# Substitutions in a minibinder for a Roadblock/LAMTOR2 domain protein

The target is a Roadblock/LAMTOR2 domain-containing protein from Actinomycetes.

Target sequence: MTIATHLDPKYISRGELALSGLKDLAPSLSFATFLTEDGFSVVSIAGAALDSNRFASMASSTQALADAVARELKLGDNEFVIVAAEQGHVVQVRVEGHPLILAALFTDKETIGKSLAAARRTARRLNVFLSAYTGPIDLPE

Starting minibinder: SDFVLLPLLDGEGFDEKLRKYLRAMIERGISLGFIIIKMDYDELRRIVKSVVREIAREYGVKIRASIVPEEDDDDDNTYIVLLEIERQ

Predicted structure:
Amino acid sequence: MTIATHLDPKYISRGELALSGLKDLAPSLSFATFLTEDGFSVVSIAGAALDSNRFASMASSTQALADAVARELKLGDNEFVIVAAEQGHVVQVRVEGHPLILAALFTDKETIGKSLAAARRTARRLNVFLSAYTGPIDLPE
Amino acid sequence: SDFVLLPLLDGEGFDEKLRKYLRAMIERGISLGFIIIKMDYDELRRIVKSVVREIAREYGVKIRASIVPEEDDDDDNTYIVLLEIERQ
């Protein structure tokens, strides 16, 4: 019996761990969530009054459009999405090896470059945390 | 809350710092945490293995540890140490 990813306690706990480090990497973080490709929030870190499932749904739709644009223009796989605005920006990155997206909202006090680097590192950390859970351990038996 | 975030630590006195952190995790009921640490991999692995065994025995718990590079392409000896404590 397969549990939906966004309800799986191990994805939730590993996602919480990865998100817990994101504020240290980029202190102007306002909100972040890991989400499934079909728009369900797995786990979020609150810093703004924002419904995590509504945010995840919008992020999923944005990612799908970005993917469609990249395919139509023959650019290859989308690497990230940035929505840059006057009061802040959203960064979206895929969690390599897993059907998950990190979507993070930063205030305008964070540079886009630092926000992107922080998001990429956080997504990589989640891949590490999930792989260590189900894959080989570095330490010998 | 089931996790502890630790700051980047240098290798000086890491064995004692790791003991303190694992004891604190167990005593506070925290099951999952990670450490960012810069040190030689072979030394890091030896310390983590030794301390994990010691603390697991002291508290009667099972502790799983994983050490992976912080970056894919870098030779700067920065590692993620993932720690999971399993209780009955």
């Amino acid at each position: 019996m397969t549990i939906a990813t966004h309800l799986d306690p191990k994805y939730i706990s590993r996602g919480e761990l990865a998100l817990s480090g994101l504020k240290d990497l980029a202190p102007s973080l306002s909100f972040a969530t890991f989400l499934t490709e079909d728009g369900f929030s797995v786990v979020s870190i609150a810093g703004a009054a924002l419904d995590s499932n509504r945010f995840a749904s919008m992020a999923s739709s944005t990612q799908a459009l970005a993917d469609a644009v990249a395919r139509e223009l023959k650019l290859g796989d989308n690497e990230f999405v940035i929505v840059a605005a006057e009061q802040g920006h959203v960064v979206q990155v895929r969690v390599e090896g897993h059907p998950l997206i990190l979507a993070a909202l930063f205030t305008d006090k964070e540079t886009i470059g630092k926000s992107l680097a922080a998001a990429r590192r956080t997504a990589r950390r989640l891949n590490v945390f999930l792989s260590a859970y189900t894959g080989p351990i570095d330490l010998p038996e | 809350s089931d996790f502890v975030l630790l700051p980047l630590l240098d290798g000086e006195g890491f064995d004692e710092k790791l003991r303190k952190y694992l004891r604190a995790m167990i005593e506070r009921g925290i099951s999952l945490g990670f450490i960012i640490i810069k040190m030689d991999y072979d030394e890091l692995r030896r310390i983590v293995k030794s301390v994990v065994r010691e603390i697991a025995r002291e508290y009667g718990v099972k502790i799983r540890a994983s050490i992976v590079p912080e970056e894919d392409d870098d030779d700067d000896n920065t590692y993620i140490v993932l720690l999971e404590i399993e209780r009955q």

All structures and binding effects described here are computed predictions, not measurements.

## The binder's N-terminal loop

Round 1 tests Phe3→Asn, and predicted binding improves. The binder's Phe3 only grazes target Leu17, and Asn3 has no lasting contact. The binder settles into a different position, where its Ile36 rests against target Arg125 and its Pro69 backbone hydrogen-bonds to target Arg124. The benefit may come from this repositioning. The variant becomes the parent, the best design so far, on which further substitutions are made.

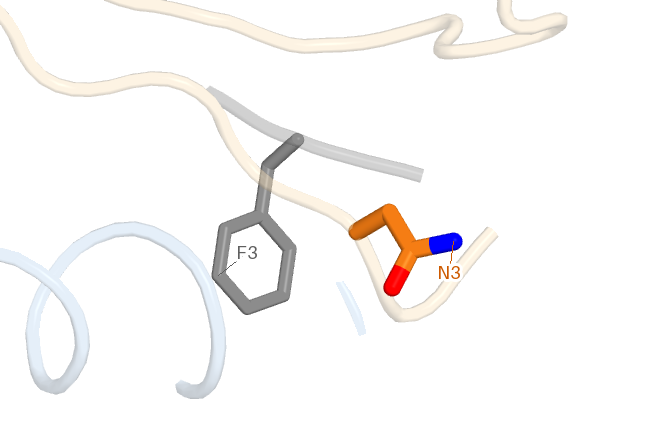
Phe3→Asn, with the old binder overlaid on the new pose, the old side chain gray and the new one orange; target residues, blue in the close-ups, are too distant to appear here. These views use one predicted model apiece and draw its polar contacts as dashes; the text counts only contacts that most of the models share.

## The binder's second strand and its surroundings

Carrying Glu70→Ser in round 2, the binder is predicted to bind worse than the parent. Its loop residue Glu70 forms a salt bridge with target Arg125 and a backbone hydrogen bond to target Arg124. Short, neutral serine keeps neither. The binder moves, and the new Ile36 and Pro69 contacts disappear, suggesting that the negative charge helps hold it in place.

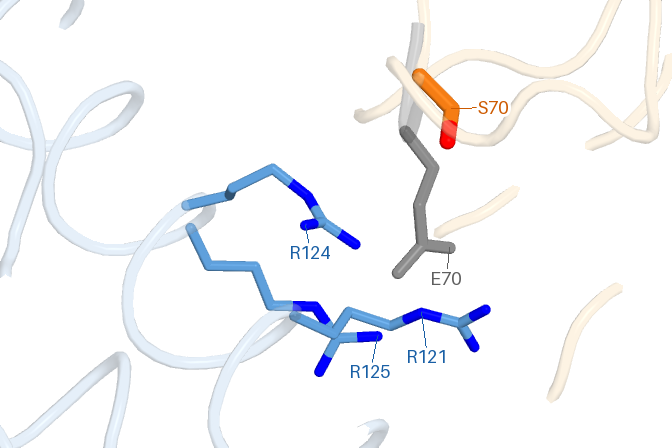
Glu70→Ser beside target Arg121, Arg124 and Arg125.

In round 3, Pro69→Val moves modelled binding neither up nor down. The binder's backbone hydrogen bonds to target Arg124 from positions 69 and 70 are lost, while its Glu70 comes to lie against target Arg121. The changes may offset each other. Pro69 stays.

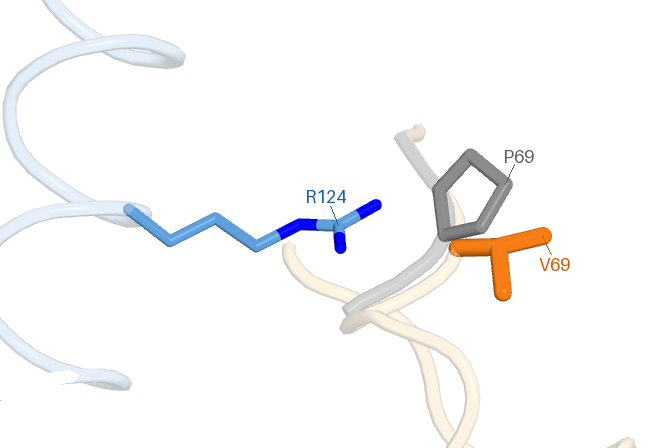
Pro69→Val beside target Arg124.

With Tyr41→Lys in round 4, computed binding comes out about equal to the parent's. Neither side chain, on the binder's second helix, engages the target consistently. The binder's Lys49 loses contact with target Leu139 at no evident cost. Tyr41 stays.

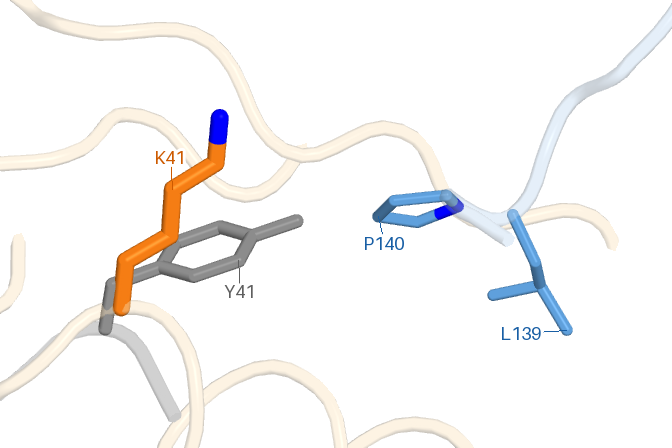
Tyr41→Lys with target Leu139 and Pro140.

Round 5's variant, Val68→His, outperforms the parent in predicted binding. Both residues sit against target Val128 from the binder's second strand. The binder also gains contacts from Val48 to target Leu139 and from Glu70 to target Arg121. The flat, polar ring may seat the strand better. His68 is carried forward.

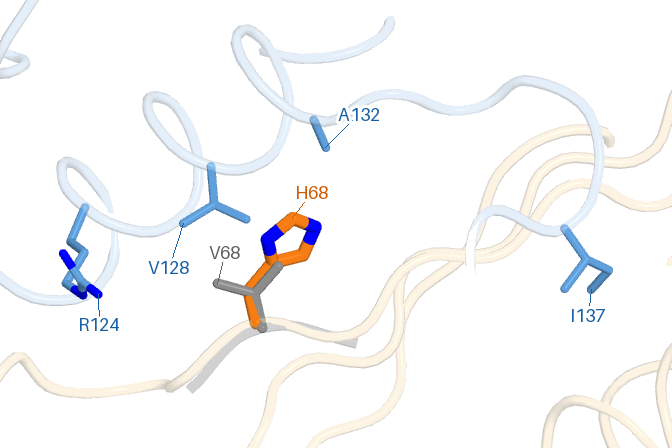
Val68→His among target Arg124, Val128, Ala132 and Ile137.

Round 6 tests Arg64→Gln/Leu82→Ile, and predicted binding worsens. On the binder's second strand, Arg64 brushes target Gly135 and Pro136, and glutamine brushes only the proline. On its third strand, Ile82 meets target Phe129 as leucine does. The contact between binder Val48 and target Leu139 is lost. Neither substitution can be singled out, and both are dropped.

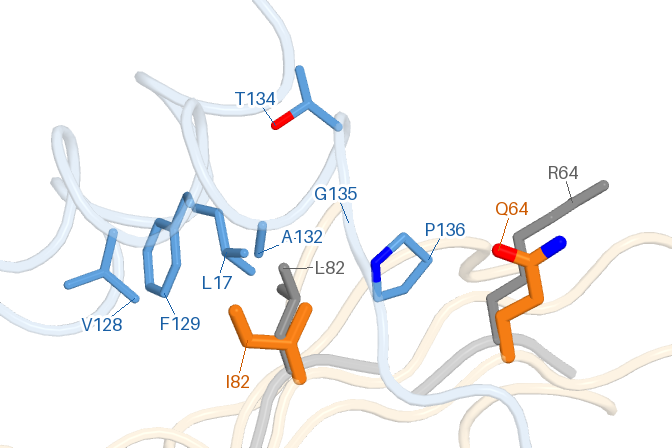
Arg64→Gln/Leu82→Ile with target residues including Phe129, Gly135 and Pro136.

Carrying His68→Leu in round 7, the binder is expected to bind worse than the parent. Leucine still lies against target Val128, so the contacts do not explain the loss. Since histidine beats both valine and leucine, its shape or polarity may matter more than hydrophobicity. His68 stays.

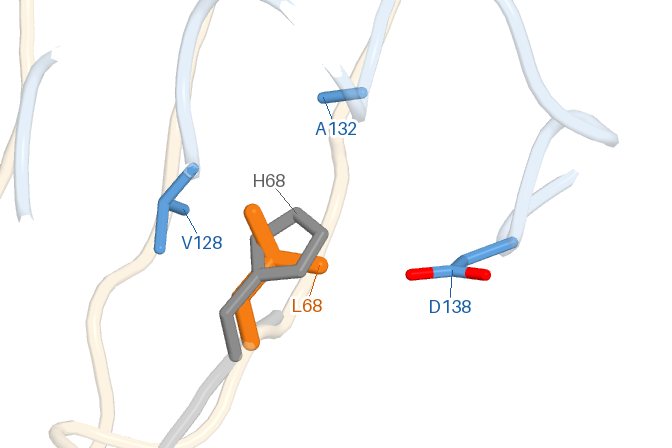
His68→Leu near target Val128, Ala132 and Asp138.

## The binder's first strand and second helix

In round 8, Phe34→Trp/Arg45→Ile sends modelled binding sharply downward, and no reliable complex emerges. In the parent, the first strand's Phe34 nestles against target Leu17, Arg125 and Phe129. The binder's helical Arg45 lies along target Leu139 and Glu141 and hydrogen-bonds to the backbone of target Pro140. Tryptophan may be too bulky, and isoleucine cannot make that side-chain hydrogen bond, but their effects are not separated. Both are dropped.

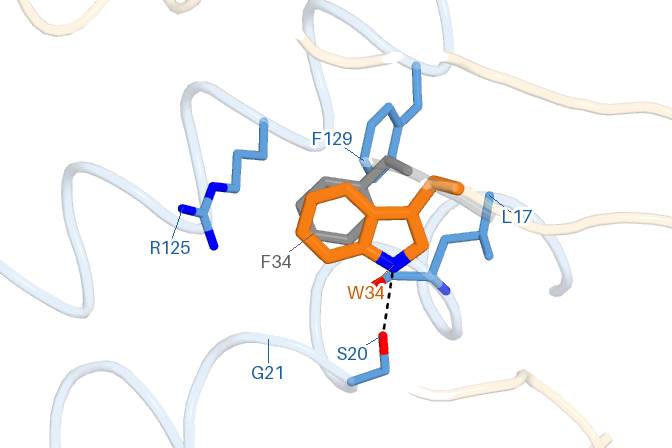
Phe34→Trp among target Leu17, Ser20, Gly21, Arg125 and Phe129.

With Lys49→His in round 9, computed binding is about level with the parent's. The binder's second helix trades a salt bridge with target Glu141 for a glancing contact with target Leu139. That ion pair at the target's flexible-looking tail seems to contribute little. Lys49 stays.

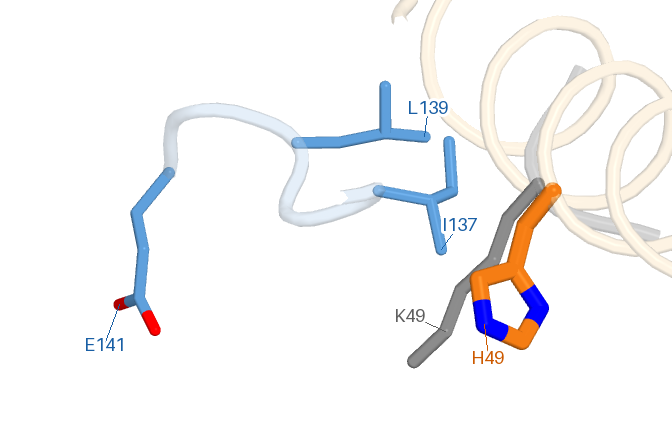
Lys49→His near target Ile137, Leu139 and Glu141.

## Facing the target's helices

Round 10's variant, Leu6→His/Ile80→Leu, surpasses the parent in predicted binding. In the binder's N-terminal loop, Leu6 has no persistent partner, whereas His6 lies against target Ser20 and Gly21 and hydrogen-bonds to the serine's side chain and backbone. On the binder's third strand, position 80 switches from target Val128 to target Arg125 and Phe129. The polar pairing, the new nonpolar fit or both could be responsible. Both substitutions are carried forward.

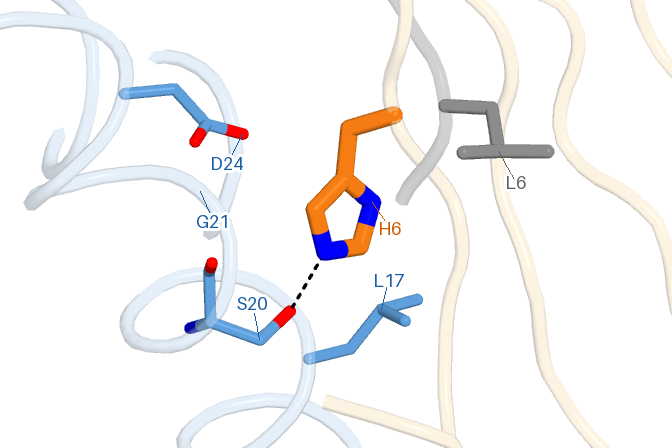
Leu6→His near target Leu17, Ser20, Gly21 and Asp24.

Round 11 tests Leu80→Phe, and predicted binding worsens greatly. The ring keeps contact with target Arg125 but loses target Phe129. The binder's Phe34 and Ile36 also part from Arg125, and its His6 no longer rests against target Ser20. Phenylalanine probably crowds a space that leucine fits. Leu80 stays.

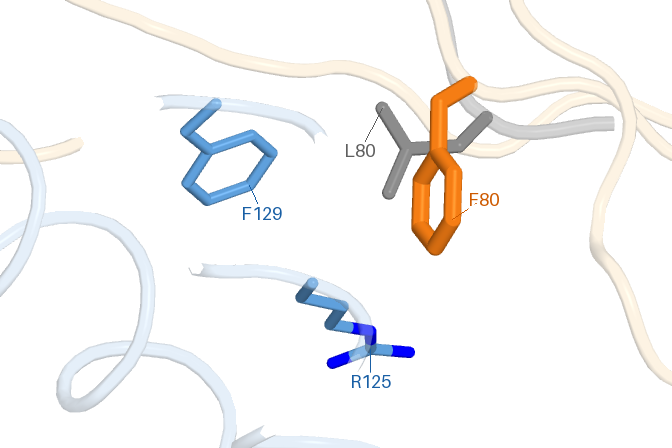
Leu80→Phe beside target Arg125 and Phe129.

Carrying Leu82→Glu in round 12, the binder is predicted to bind far worse than the parent, and the model cannot place it with confidence. The binder's Leu82 covers target Phe129. Burying a carboxylate against that nonpolar ring would mean giving up water with little compensation, a likely cause. Glutamate is dropped.

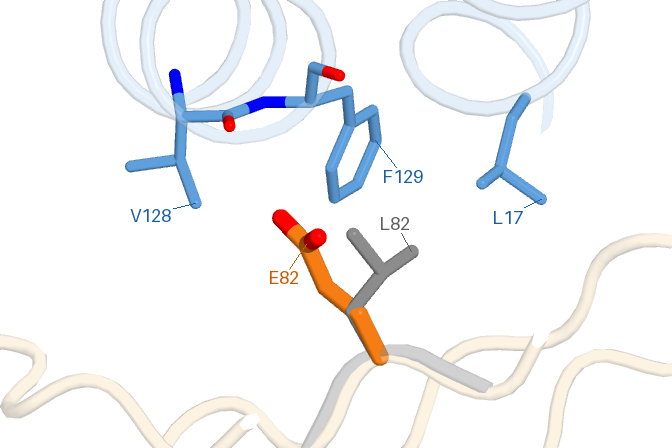
Leu82→Glu, overlaid on the parent's pose, with target Leu17, Val128 and Phe129.

In round 13, His6→Ile/His68→Val moves modelled binding steeply downward. The binder's Ile6 gives up the contacts with target Ser20 and Gly21 and only skims target Asp24. Its Val68 still meets target Val128, but its Glu70 loses a backbone hydrogen bond to target Arg121. A new hydrogen bond from binder Glu84 to target Tyr133 does not compensate. Round 5 suggests that the return to valine accounts for some of the loss. Both histidines stay.

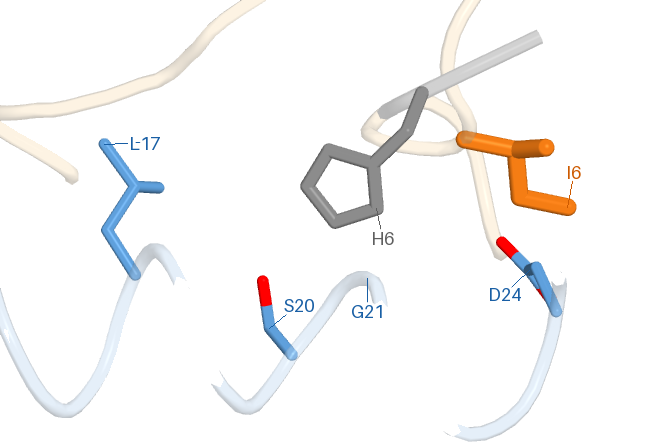
His6→Ile near target Leu17, Ser20, Gly21 and Asp24.

With Leu82→Met/Glu84→Leu in round 14, computed binding comes out close to the parent's. The binder's Met82 keeps target Phe129 and also reaches target Arg14. Further along the strand, Leu84 replaces a salt bridge to Arg14 with nonpolar contact to target Tyr133. The added packing may balance the lost ion pair. Neither substitution is kept.

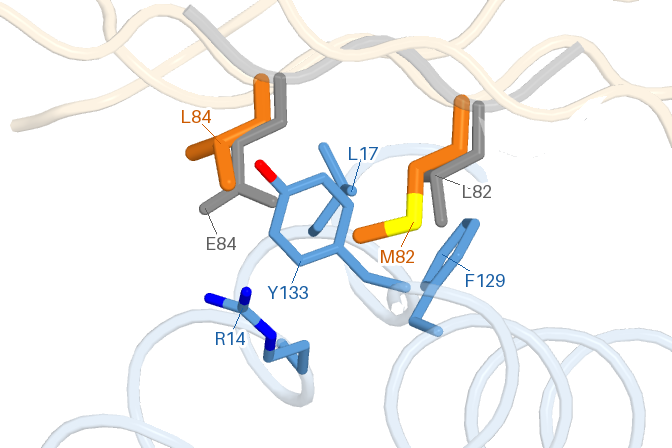
Leu82→Met/Glu84→Leu among target Arg14, Leu17, Phe129 and Tyr133.

Round 15's variant, Leu32→Asp/Ile67→Met, falls far short of the parent in predicted binding. The first strand's Leu32 lies across target Ser13, Arg14 and Leu17, whereas aspartate offers only a salt bridge to Arg14. Binder position 67 has no stable contact before or after. The binder is displaced, and its Phe34, Ile36 and Leu80 all leave target Arg125. Lost nonpolar cover at position 32 is the likelier cause, though it is not tested alone. Both are dropped.

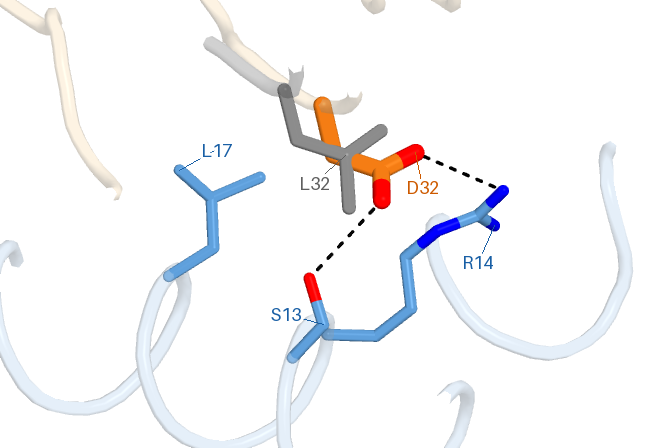
Leu32→Asp beside target Ser13, Arg14 and Leu17.

## The binder's sheet around target Phe129 and Tyr133

Round 16 tests Pro69→Lys, and predicted binding holds. The binder's Pro69 has no consistent contact in this parent, and lysine only brushes target Arg124. Binder Arg64 gains contact with target Thr134. As in round 3, position 69 appears tolerant. Pro69 stays.

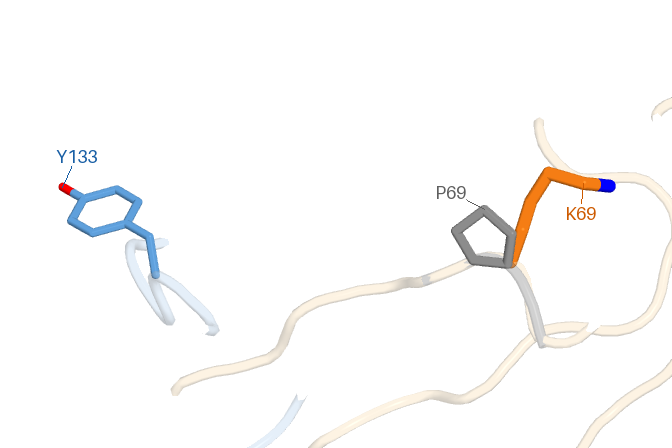
Pro69→Lys with target Tyr133.

Carrying Lys62→Arg/Leu82→Phe in round 17, the binder is expected to bind better than the parent. Binder position 62 stays clear of the interface. Leu82 meets only target Phe129, but Phe82 also reaches target Leu17, Ala132 and Tyr133, and its backbone hydrogen-bonds to that tyrosine. The binder's Arg64 and Ser66 close against Tyr133 too, Arg64 adding a backbone hydrogen bond, while its His6 loses its packing against target Ser20. The contacts point to the larger ring filling a nonpolar patch, although Phe82 is not tested alone. Both substitutions are carried forward.

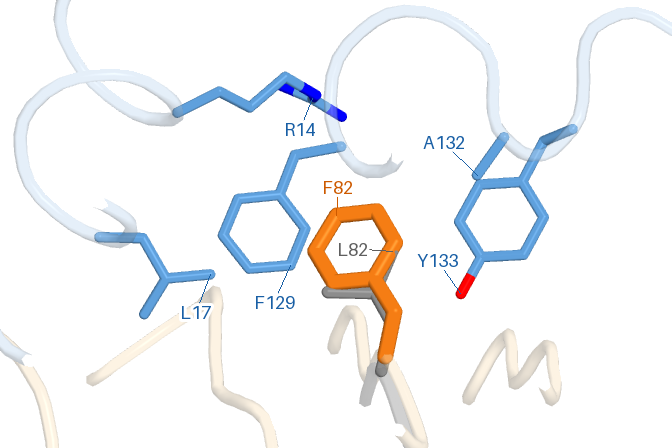
Leu82→Phe among target Arg14, Leu17, Phe129, Ala132 and Tyr133.

In round 18, Phe34→Gln/Arg45→Ile moves modelled binding downward. The binder's Gln34 still touches target Leu17 and Phe129 and hydrogen-bonds to the Leu17 backbone, but loses target Arg125. Its Ile45 leaves target Leu139 and only grazes target Ile137. The salt bridge from binder Asp72 to target Arg124 disappears, as does the backbone hydrogen bond from binder Phe82 to target Tyr133. Ile45 also appears in round 8, so either loss could stem partly from it. Both substitutions are dropped.

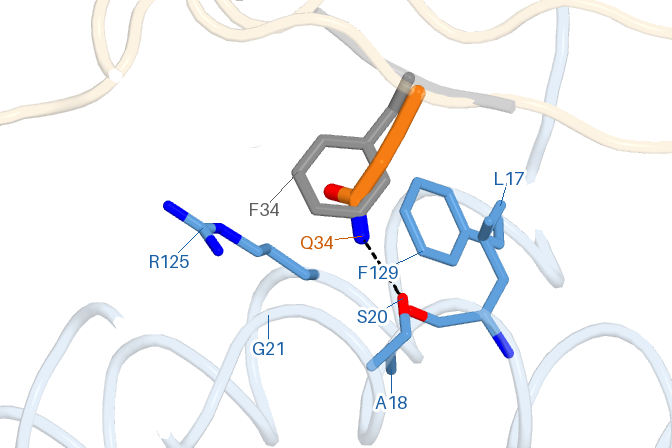
Phe34→Gln among target residues including Leu17, Arg125 and Phe129.

## The resulting complex

The best design is that of round 17, carrying Phe3→Asn/Leu6→His/Lys62→Arg/Val68→His/Ile80→Leu/Leu82→Phe. It is predicted to bind far better than the starting binder, with a confidently modelled interface.

Final minibinder: SDNVLHPLLDGEGFDEKLRKYLRAMIERGISLGFIIIKMDYDELRRIVKSVVREIAREYGVRIRASIHPEEDDDDDNTYLVFLEIERQ

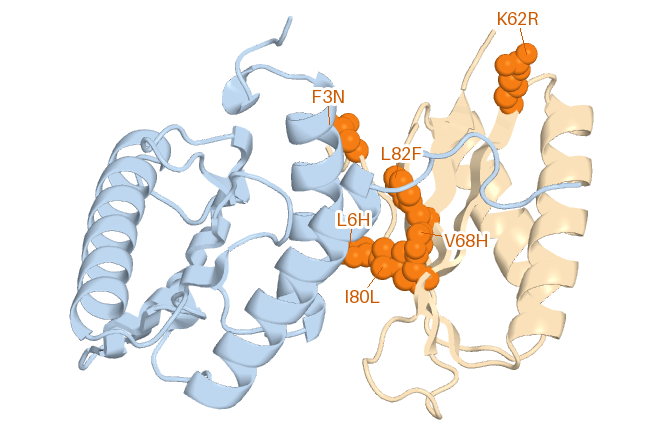
The whole final complex, with the target pale blue, the binder pale orange and side chains that differ from the start as orange spheres.

## What this target wants from a binder

The predictions favor a well-fitted nonpolar sheet over target Leu17, Phe129 and the hydrocarbon stem of Arg125, supplied by binder Phe34, Ile36, Leu80 and Phe82, with Leu32 against target Ser13 and Arg14. Size matters by position: leucine is preferred to phenylalanine at 80, while the best design has phenylalanine at 82, reaching target Tyr133 alongside backbone hydrogen bonds from binder residues 64, 65 and 82.

Around this core, the predictions favor acidic binder residues facing the target's arginines. Glu70 has the most direct support, pairing with target Arg121 and Arg125, while Glu71 and Asp72 meet target Arg121 and Arg124. Histidine is preferred at binder position 68, against target Val128. The binder's His6 and Arg45 are reasonable to keep, though neither is tested alone and His6 is not among the final design's main contacts. Binder positions 41, 49 and 69 tolerate the substitutions tried.

The predictions disfavor an acid at binder position 82, extra bulk at 80 and loss of the charge at 70. With less certainty, because these changes come in pairs, they also disfavor aspartate at 32 and tryptophan or glutamine at 34.